Q: The target is a type II toxin-antitoxin system RelE/ParE family toxin from Coriobacteriia, with this sequence: MSRQYRLQYLPLFWDDLEQAVFYVRDVLKNPAAAERLLDRTEEAILEHAKAPTIAQVHKTTRNRPLPYHWFAVGNYMVFYVVMGDVMEVRRFIYGARDLTKMLP

The starting binder is a nanobody, numbered sequentially along its chain: QVQLQESGGGLVQAGGSLRLSCAASGRTLIIGAMGWFRQAPGKEREFVAAINWRKGSTNYADSVKGRFTISRDNAKNTVYLQMNSLKPEDTAVYYCAATYGRSDPDDFAYWGQGTQVTVSS

The predicted pose of the binder on its target:
């Protein structure tokens, strides 16, 4: 029961996150919200790392060998996979975009 | 990627002070933490200090507590290390490091080239 998960991040996740932060800070002109998004995203990832298999499995990947789990932070979805004792955070995607191409 | 450039190293007498700077450029919008590590000849790289980028909370190695102070200037994307009461055993190459997470010293993934600090007797 005291299983500990190691966090690992795909480079693409950081690309996604920076694009989102740039959009909120510089396009929406809301630097305070951009900062809160970063804080909330990190807090949520760390909380889910405690029990990463509880979060919803995305339905289009449910039957794959490595199904995607997800949770929301505001209007964004964080997608990750679980590989043994590793939680690998893969994508940070706005809203209800067409995810078929983004979650191969 | 975030890129890091250290400055401020040099030669100083024991008991003296130095201030190191590290300017971040490139992917800076998502920096979670920055810190300093050091490596003396023949030794493993060791943690010195870190600062949470957004909240400002700090963490120090026991060997430097009370003598070194880490600080940040978020507007300049720069972290500083004020080193006081320097000892010959502080002699090392000092590396600036960054992570996009907020984790312990093992999570720092991005590194500068290093700056030499030499403390003479």
């Amino acid at each position: 029961m005291s299983r500990q998960y190691r966090l690992q991040y795909l480079p693409l996740f950081w690309d996604d996150l920076e694009q989102a932060v740039f959009y909120v800070r510089d396009v929406l002109k809301n630097p305070a919200a951009a900062e809160r998004l970063l804080d909330r995203t990190e807090e949520a990832i760390l909380e889910h790392a405690k029990a990463p298999t509880i979060a919803q499995v995305h339905k289009t990947t449910r039957n794959r060998p490595l199904p995607y789990h997800w949770f929301a932070v505001g209007n964004y979805m964080v997608f990750y996979v679980v590989m043994g004792d590793v939680m690998e955070v893969r994508r940070f995607i706005y809203g209800a975009r067409d995810l078929t191409k983004m979650l191969p | 990627q975030v890129q890091l450039q250290e400055s401020g190293g040099g030669l100083v007498q024991a008991g003296g002070s130095l201030r190191l700077s590290c300017a971040a450029s490139g992917r800076t919008l998502i920096i979670g933490a920055m810190g300093w590590f050091r490596q003396a000849p023949g030794k493993e790289r060791e943690f010195v200090a870190a600062i949470n980028w957004r909240k400002g909370s700090t963490n120090y190695a026991d060997s430097v507590k009370g003598r070194f102070t880490i600080s940040r200037d978020n507007a300049k994307n720069t972290v500083y290390l004020q080193m006081n009461s320097l000892k010959p055993e502080d002699t090392a190459v000092y590396y600036c490091a960054a992570t996009y997470g907020r984790s312990d010293p093992d999570d720092f993934a991005y590194w500068g080239q290093g700056t030499q600090v030499t403390v003479s007797s």

Where do they meet?

A: On a mostly helical face of the target, where Trp14, Leu17, Phe22 and Leu38 offer hydrophobic surface among charged residues. Every structure and binding outcome here is a computed prediction, with no measurement behind it.

In the binder's CDR1 loop, Arg27 forms salt bridges with target Asp15 and Glu18, Leu29 rests against target Glu18, Phe22 and Arg25, and Ile30 meets target Trp14, Leu17, Glu18 and Leu38. In CDR2, Arg54 lies on target Leu38 and pairs with Asp39 and Glu42. In CDR3, Tyr100 contacts target Trp14, and Arg102 pairs with target Glu42. Each trial is made from, and compared with, the best design so far, called the reference.

Q: What does R54I/R102H do?

A: It is predicted to be strongly deleterious. The binder gives up arginines that pair with target Asp39 and Glu42, and it can no longer be placed reliably. Losing positive charge beside this acidic patch is a likely cause, though neither replacement is tested alone.

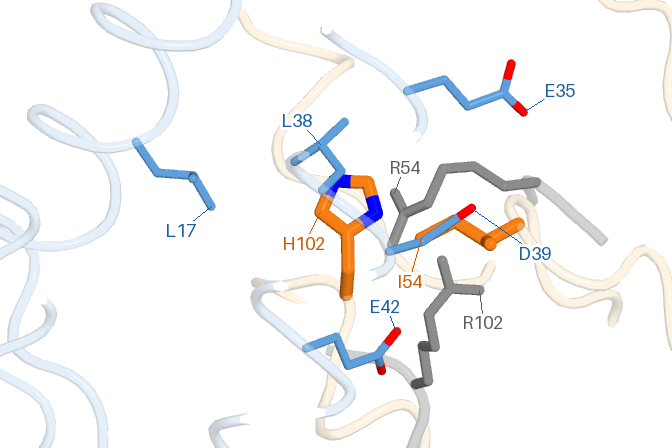
R54I/R102H laid onto the reference pose, with old side chains gray, new ones orange, and target Leu17, Glu35, Leu38, Asp39 and Glu42 blue. Here and below, any dashes link polar atoms that lie close in one sampled model; only those that persist from model to model count as bonds in the text.

Q: What about I30F/G101R?

A: This pair is computed to be unfavorable. Binder Ile30 sits in a hydrophobic patch, while Gly101 only grazes target Trp14 and Glu42. Both replacements add bulk and might crowd the interface, but the resulting pose is too uncertain to tell.

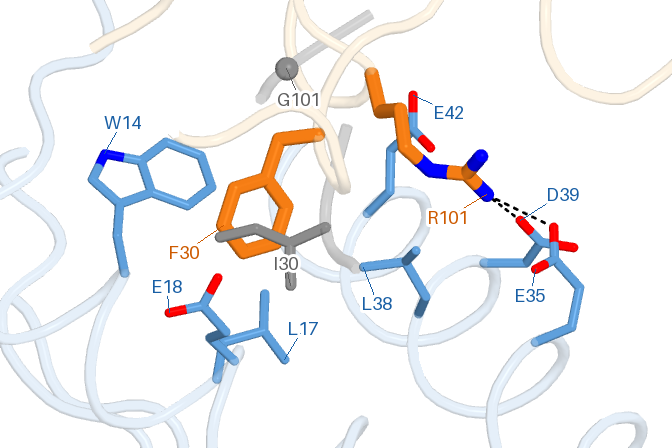
I30F/G101R with target Trp14, Leu17, Glu18, Glu35, Leu38, Asp39 and Glu42.

Q: How does Y100W fare?

A: It is predicted to be deleterious. The binder's tyrosine lies against target Trp14, whereas the tryptophan variant has no dependable pose. The larger ring may fit that spot poorly.

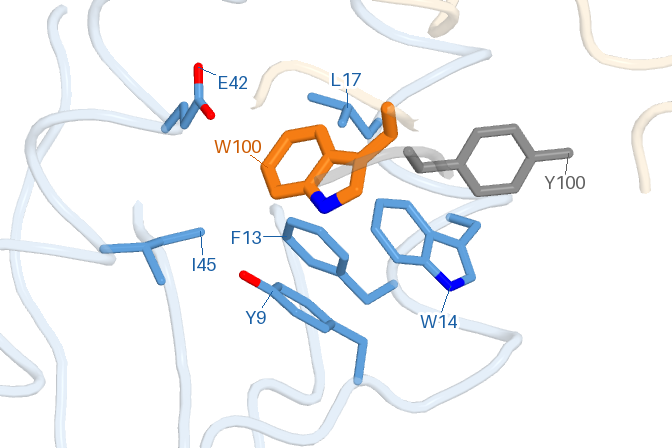
Y100W with target Tyr9, Phe13, Trp14, Leu17, Glu42 and Ile45.

Q: And R54K/R102L?

A: Together they are computed to be highly unfavorable, and the binder's placement becomes uncertain. Lysine keeps the charge at binder position 54 but lacks arginine's broad hydrogen-bonding group, and leucine at 102 cannot form a salt bridge with target Glu42. Either could be responsible.

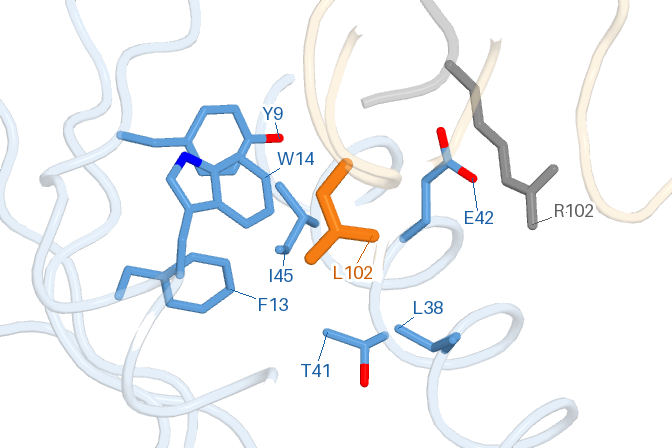
R102L, with the variant laid onto the reference pose, beside target Tyr9, Phe13, Trp14, Leu38, Thr41, Glu42 and Ile45.

Q: What happens with S103A?

A: The replacement is predicted to be beneficial, and it becomes part of the reference. Neither serine nor alanine at this CDR3 position keeps a consistent contact with the target, so contacts do not explain the gain. An effect on loop shape is possible.

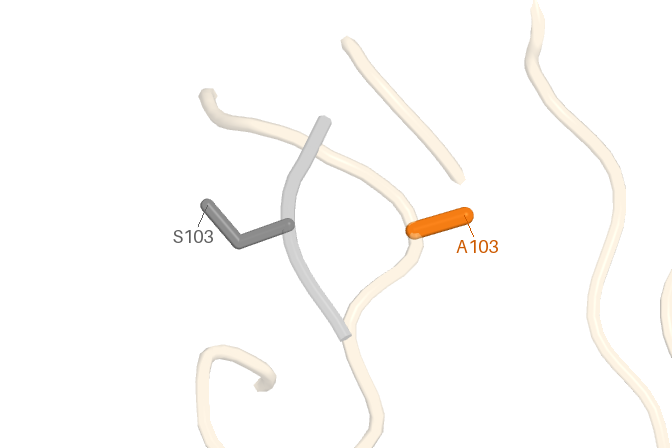
S103A, with the old binder laid onto the new pose and no target residue close enough to draw.

Q: With Ala103 in the binder, what does L29D do?

A: It is predicted to be strongly deleterious. Leucine lies against target Glu18, Phe22 and Arg25, and with aspartate no clear pose emerges. Although aspartate could in principle pair with Arg25, it probably covers Phe22 poorly and repels Glu18.

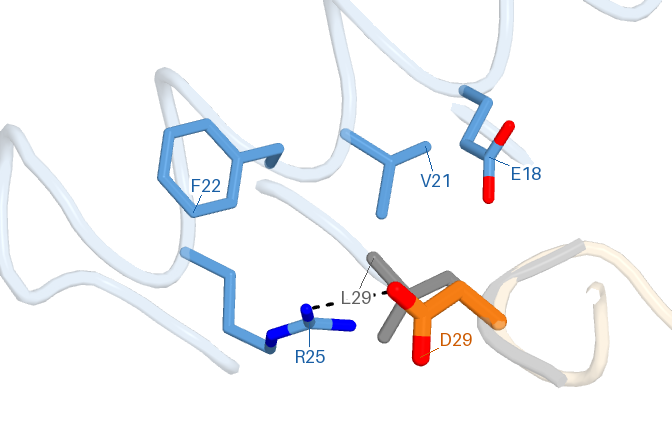
L29D with target Glu18, Val21, Phe22 and Arg25.

Q: How about Y100R/G101T?

A: That trial is computed to be highly unfavorable. It removes the binder's ring from target Trp14 and replaces a glycine that has no lasting contact but may give the loop flexibility. The variant cannot be positioned with confidence, and the two effects cannot be separated.

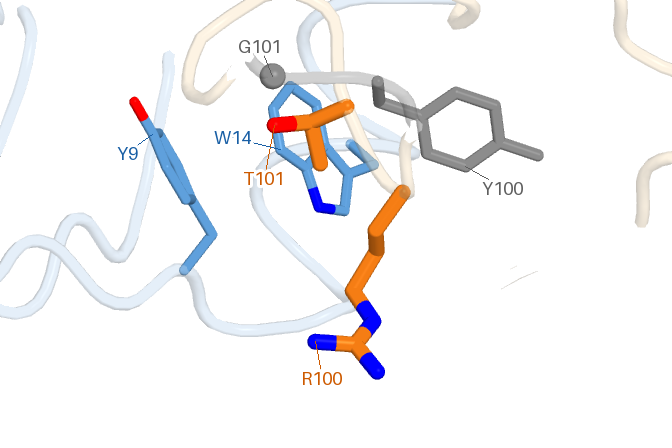
Y100R/G101T laid onto the reference pose, with target Tyr9 and Trp14.

Q: What does Y100L give?

A: Leucine is predicted to be strongly deleterious. It still touches target Trp14, as tyrosine does, so that contact alone does not account for the result. A branched aliphatic chain may be a poor substitute for a flat ring against tryptophan.

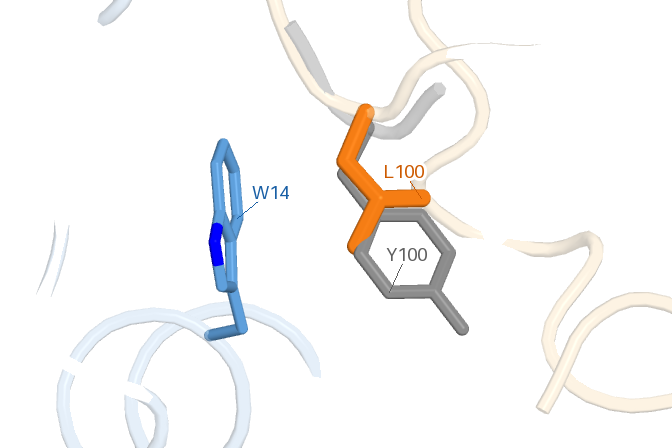
Y100L beside target Trp14.

Q: And Y100W, now on the reference carrying S103A?

A: Here it is computed to be highly unfavorable. Once more, tyrosine's contact with target Trp14 gives way to an uncertain pose, so binder Ala103 does not appear to help accommodate the larger ring.

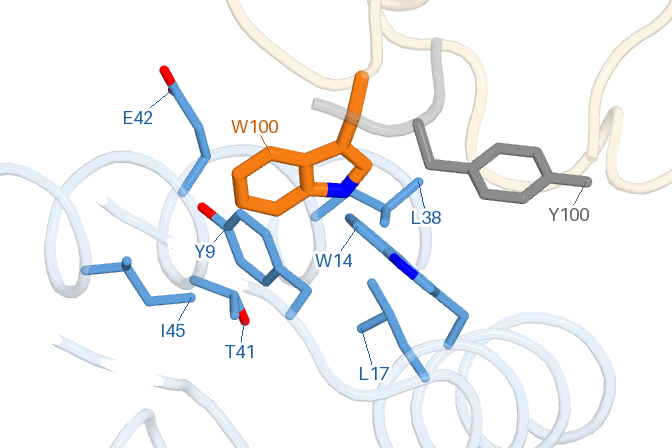
Y100W with target Tyr9, Trp14, Leu17, Leu38, Thr41, Glu42 and Ile45.

Q: How does I30L compare?

A: It is predicted to be neutral, and the reference keeps Ile30. Leucine retains the contacts with target Trp14, Leu17 and Glu18 but loses Leu38. This patch seems to tolerate different branching when size and hydrophobicity are preserved.

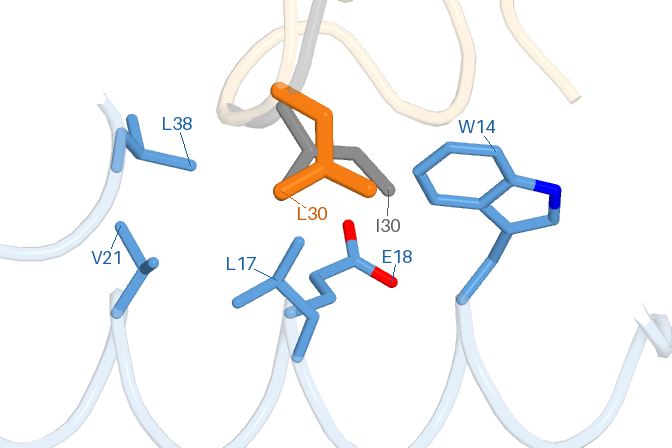
I30L with target Trp14, Leu17, Glu18, Val21 and Leu38.

Q: What about Y100M?

A: Methionine is predicted to be strongly deleterious, leaving the binder without a trustworthy placement. It is hydrophobic but flexible, and may not reproduce the rigid surface that tyrosine presents to target Trp14.

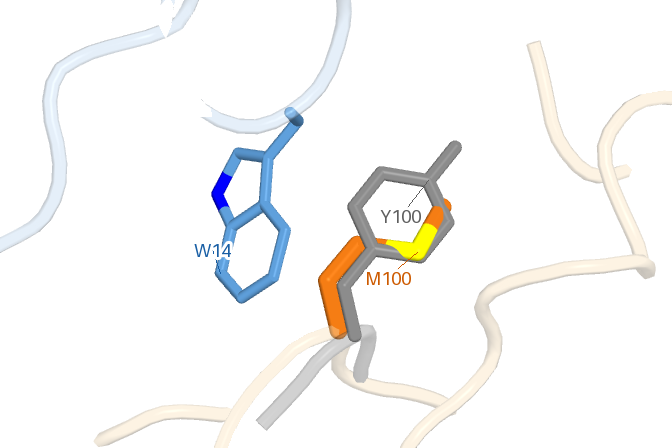
Y100M beside target Trp14.

Q: What does L29I do?

A: It is computed to be unfavorable. Isoleucine keeps leucine's contacts with target Glu18, Phe22 and Arg25 and adds Val21, while binder Lys55 gains a salt bridge with target Glu43. These contacts do not explain the decline, though branching next to the backbone might suit CDR1 less well here.

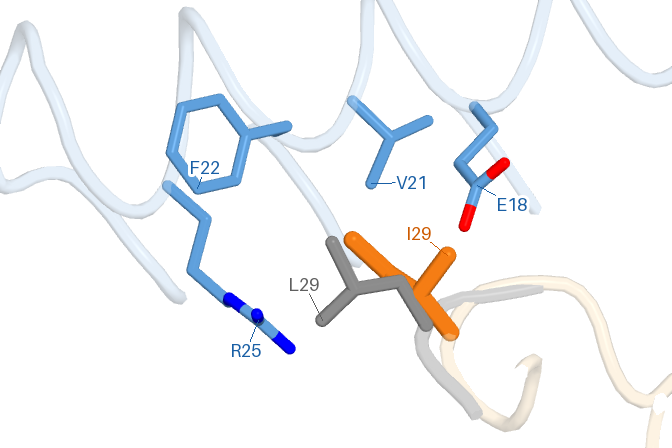
L29I with target Glu18, Val21, Phe22 and Arg25.

Q: And Y100F?

A: This replacement is predicted to be strongly deleterious. Phenylalanine keeps the ring that meets target Trp14 and lacks only the hydroxyl, yet the pose becomes unreliable. That suggests the hydroxyl matters, although the contacts reveal no partner for it.

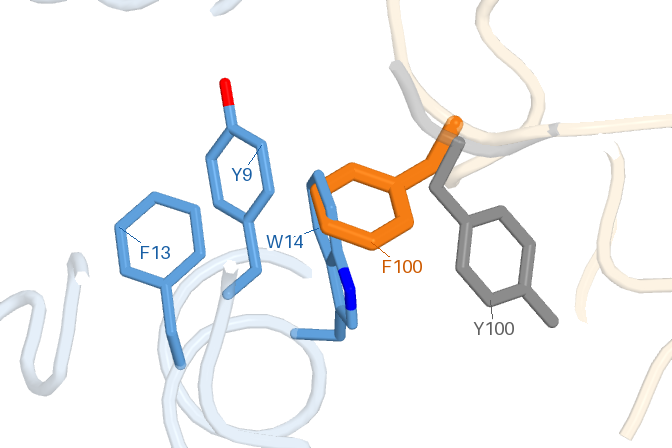
Y100F laid onto the reference pose, with target Tyr9, Phe13 and Trp14.

Q: How does Y100K fare?

A: Lysine is computed to be highly unfavorable. A positive charge can interact well with a tryptophan ring, but no convincing arrangement emerges here. A slender charged chain seems unable to stand in for tyrosine against target Trp14.

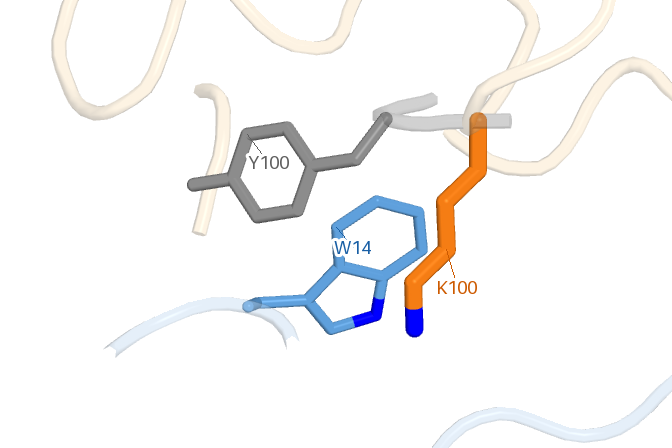
Y100K beside target Trp14.

Q: What happens with Y100E?

A: It is predicted to be strongly deleterious. Glutamate touches target Tyr9 as well as Trp14, but the binder shifts: its Leu29 leaves target Phe22 and Arg25, and its Ile30 leaves target Leu17. Binder Tyr100 may therefore help set the orientation that seats CDR1.

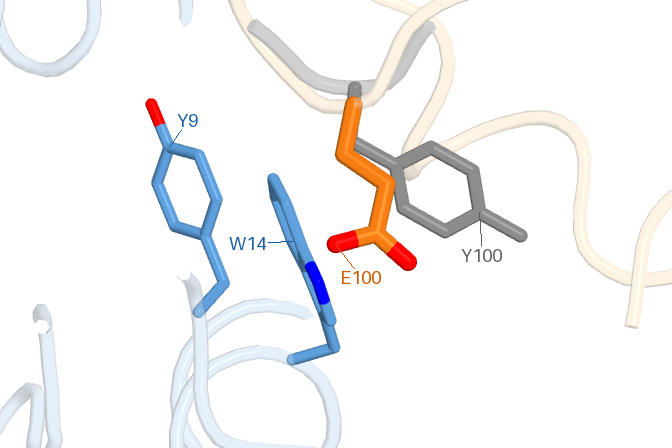
Y100E, with the old binder laid onto the new pose, beside target Tyr9 and Trp14.

Q: What about G101F/D106E?

A: The pair is computed to be favorable, and both replacements enter the reference. Where glycine has no lasting contact, binder Phe101 reaches target Tyr9, Phe13, Trp14, Leu17, Thr41, Glu42 and Ile45. Binder Thr28 and Leu29 gain backbone hydrogen bonds to target Glu18, and binder Ile30 picks up target Val21, while binder Arg102 loses a contact with target Leu46.

Binder position 106 has no consistent target contact before or after. Filling the largely hydrophobic space beside position 101 is thus the likelier explanation, but the trial does not isolate it.

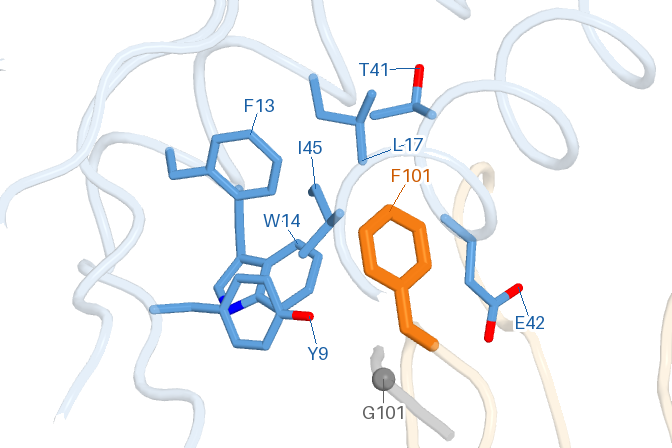
G101F with target Tyr9, Phe13, Trp14, Leu17, Thr41, Glu42 and Ile45.

Q: On that reference, what does I30F do?

A: It is predicted to be strongly deleterious. The ring still meets target Trp14, Leu17, Glu18 and Leu38 but loses Val21. Target Glu18 also loses its packing with binder Arg27 and its hydrogen bonds to the backbone of binder Thr28 and Leu29.

New contacts do appear: binder Leu29 touches target Leu38, binder Lys55 pairs with target Glu43, and binder Phe101 makes a backbone hydrogen bond with target Tyr9. They apparently fail to compensate for a bulky ring that may push CDR1 out of place.

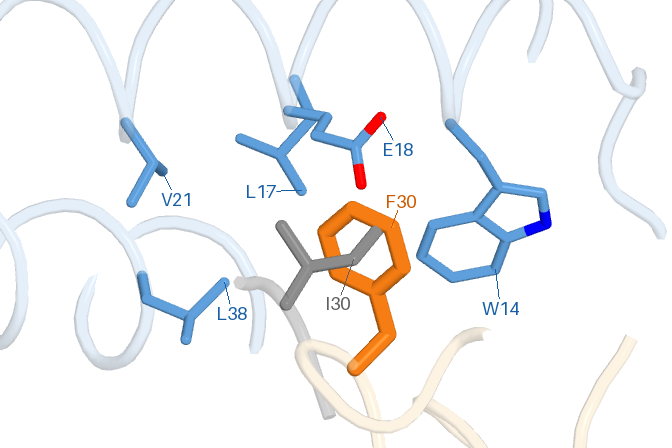
I30F with target Trp14, Leu17, Glu18, Val21 and Leu38.

Q: And F101V?

A: Valine is predicted to be beneficial and is carried forward. It keeps target Tyr9, Trp14 and Glu42, gives up Phe13, Leu17, Thr41 and Ile45, and adds Leu46. The backbone hydrogen bonds from binder Thr28 and Leu29 to target Glu18 also disappear. The contacts give no obvious reason for the gain, but a compact hydrophobic side chain may fit with less strain.

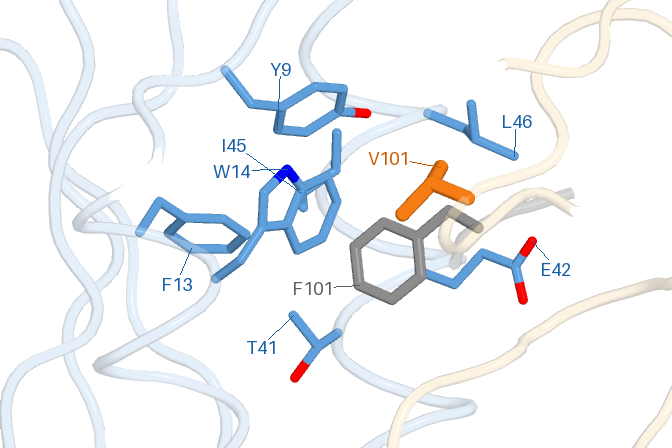
F101V with target Tyr9, Phe13, Trp14, Thr41, Glu42, Ile45 and Leu46.

Q: Which design is best overall?

A: The one carrying G101V/S103A/D106E, a combination computed to be highly favorable relative to the start, with a confidently modelled interface. Its sequence is: QVQLQESGGGLVQAGGSLRLSCAASGRTLIIGAMGWFRQAPGKEREFVAAINWRKGSTNYADSVKGRFTISRDNAKNTVYLQMNSLKPEDTAVYYCAATYVRADPEDFAYWGQGTQVTVSS

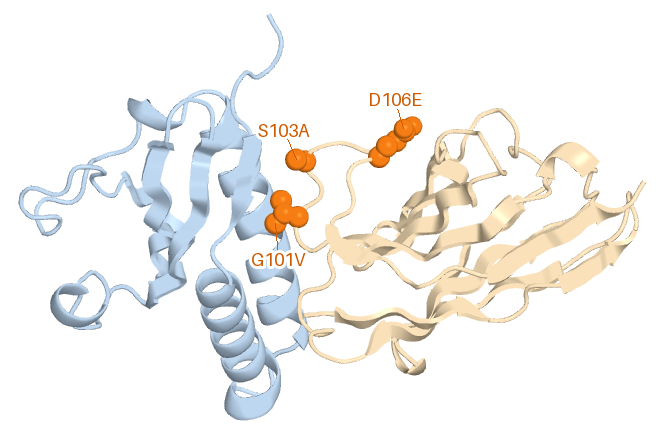
The whole final complex, with the target pale blue, the binder pale orange and the side chains of G101V/S103A/D106E as orange spheres.

Q: What does this target want from a binder?

A: The predictions favor a closely fitted hydrophobic center around target Trp14. Binder position 100 prefers tyrosine over every alternative tried, even phenylalanine. Position 30 suits isoleucine or leucine, and position 29 prefers leucine against target Phe22. At binder position 101, a hydrophobic side chain reaching toward target Tyr9 appears useful, with valine ahead of phenylalanine. Alanine is favored over serine at 103 without any lasting contact, while the contribution of Glu106 is unresolved.

Around that center, the predictions favor complementary charges. Binder Arg27 pairs with target Asp15 and Glu18, and binder Asp104 with target Arg3, though neither position is varied. Binder Arg54 pairs with target Asp39 and Glu42, and binder Arg102 ends up making a backbone hydrogen bond with target Glu42.

In the binder, they argue against replacing Tyr100, putting phenylalanine at 30, putting aspartate or isoleucine at 29, or exchanging Arg54 and Arg102 together. Fit appears to matter more than simply touching more of the target.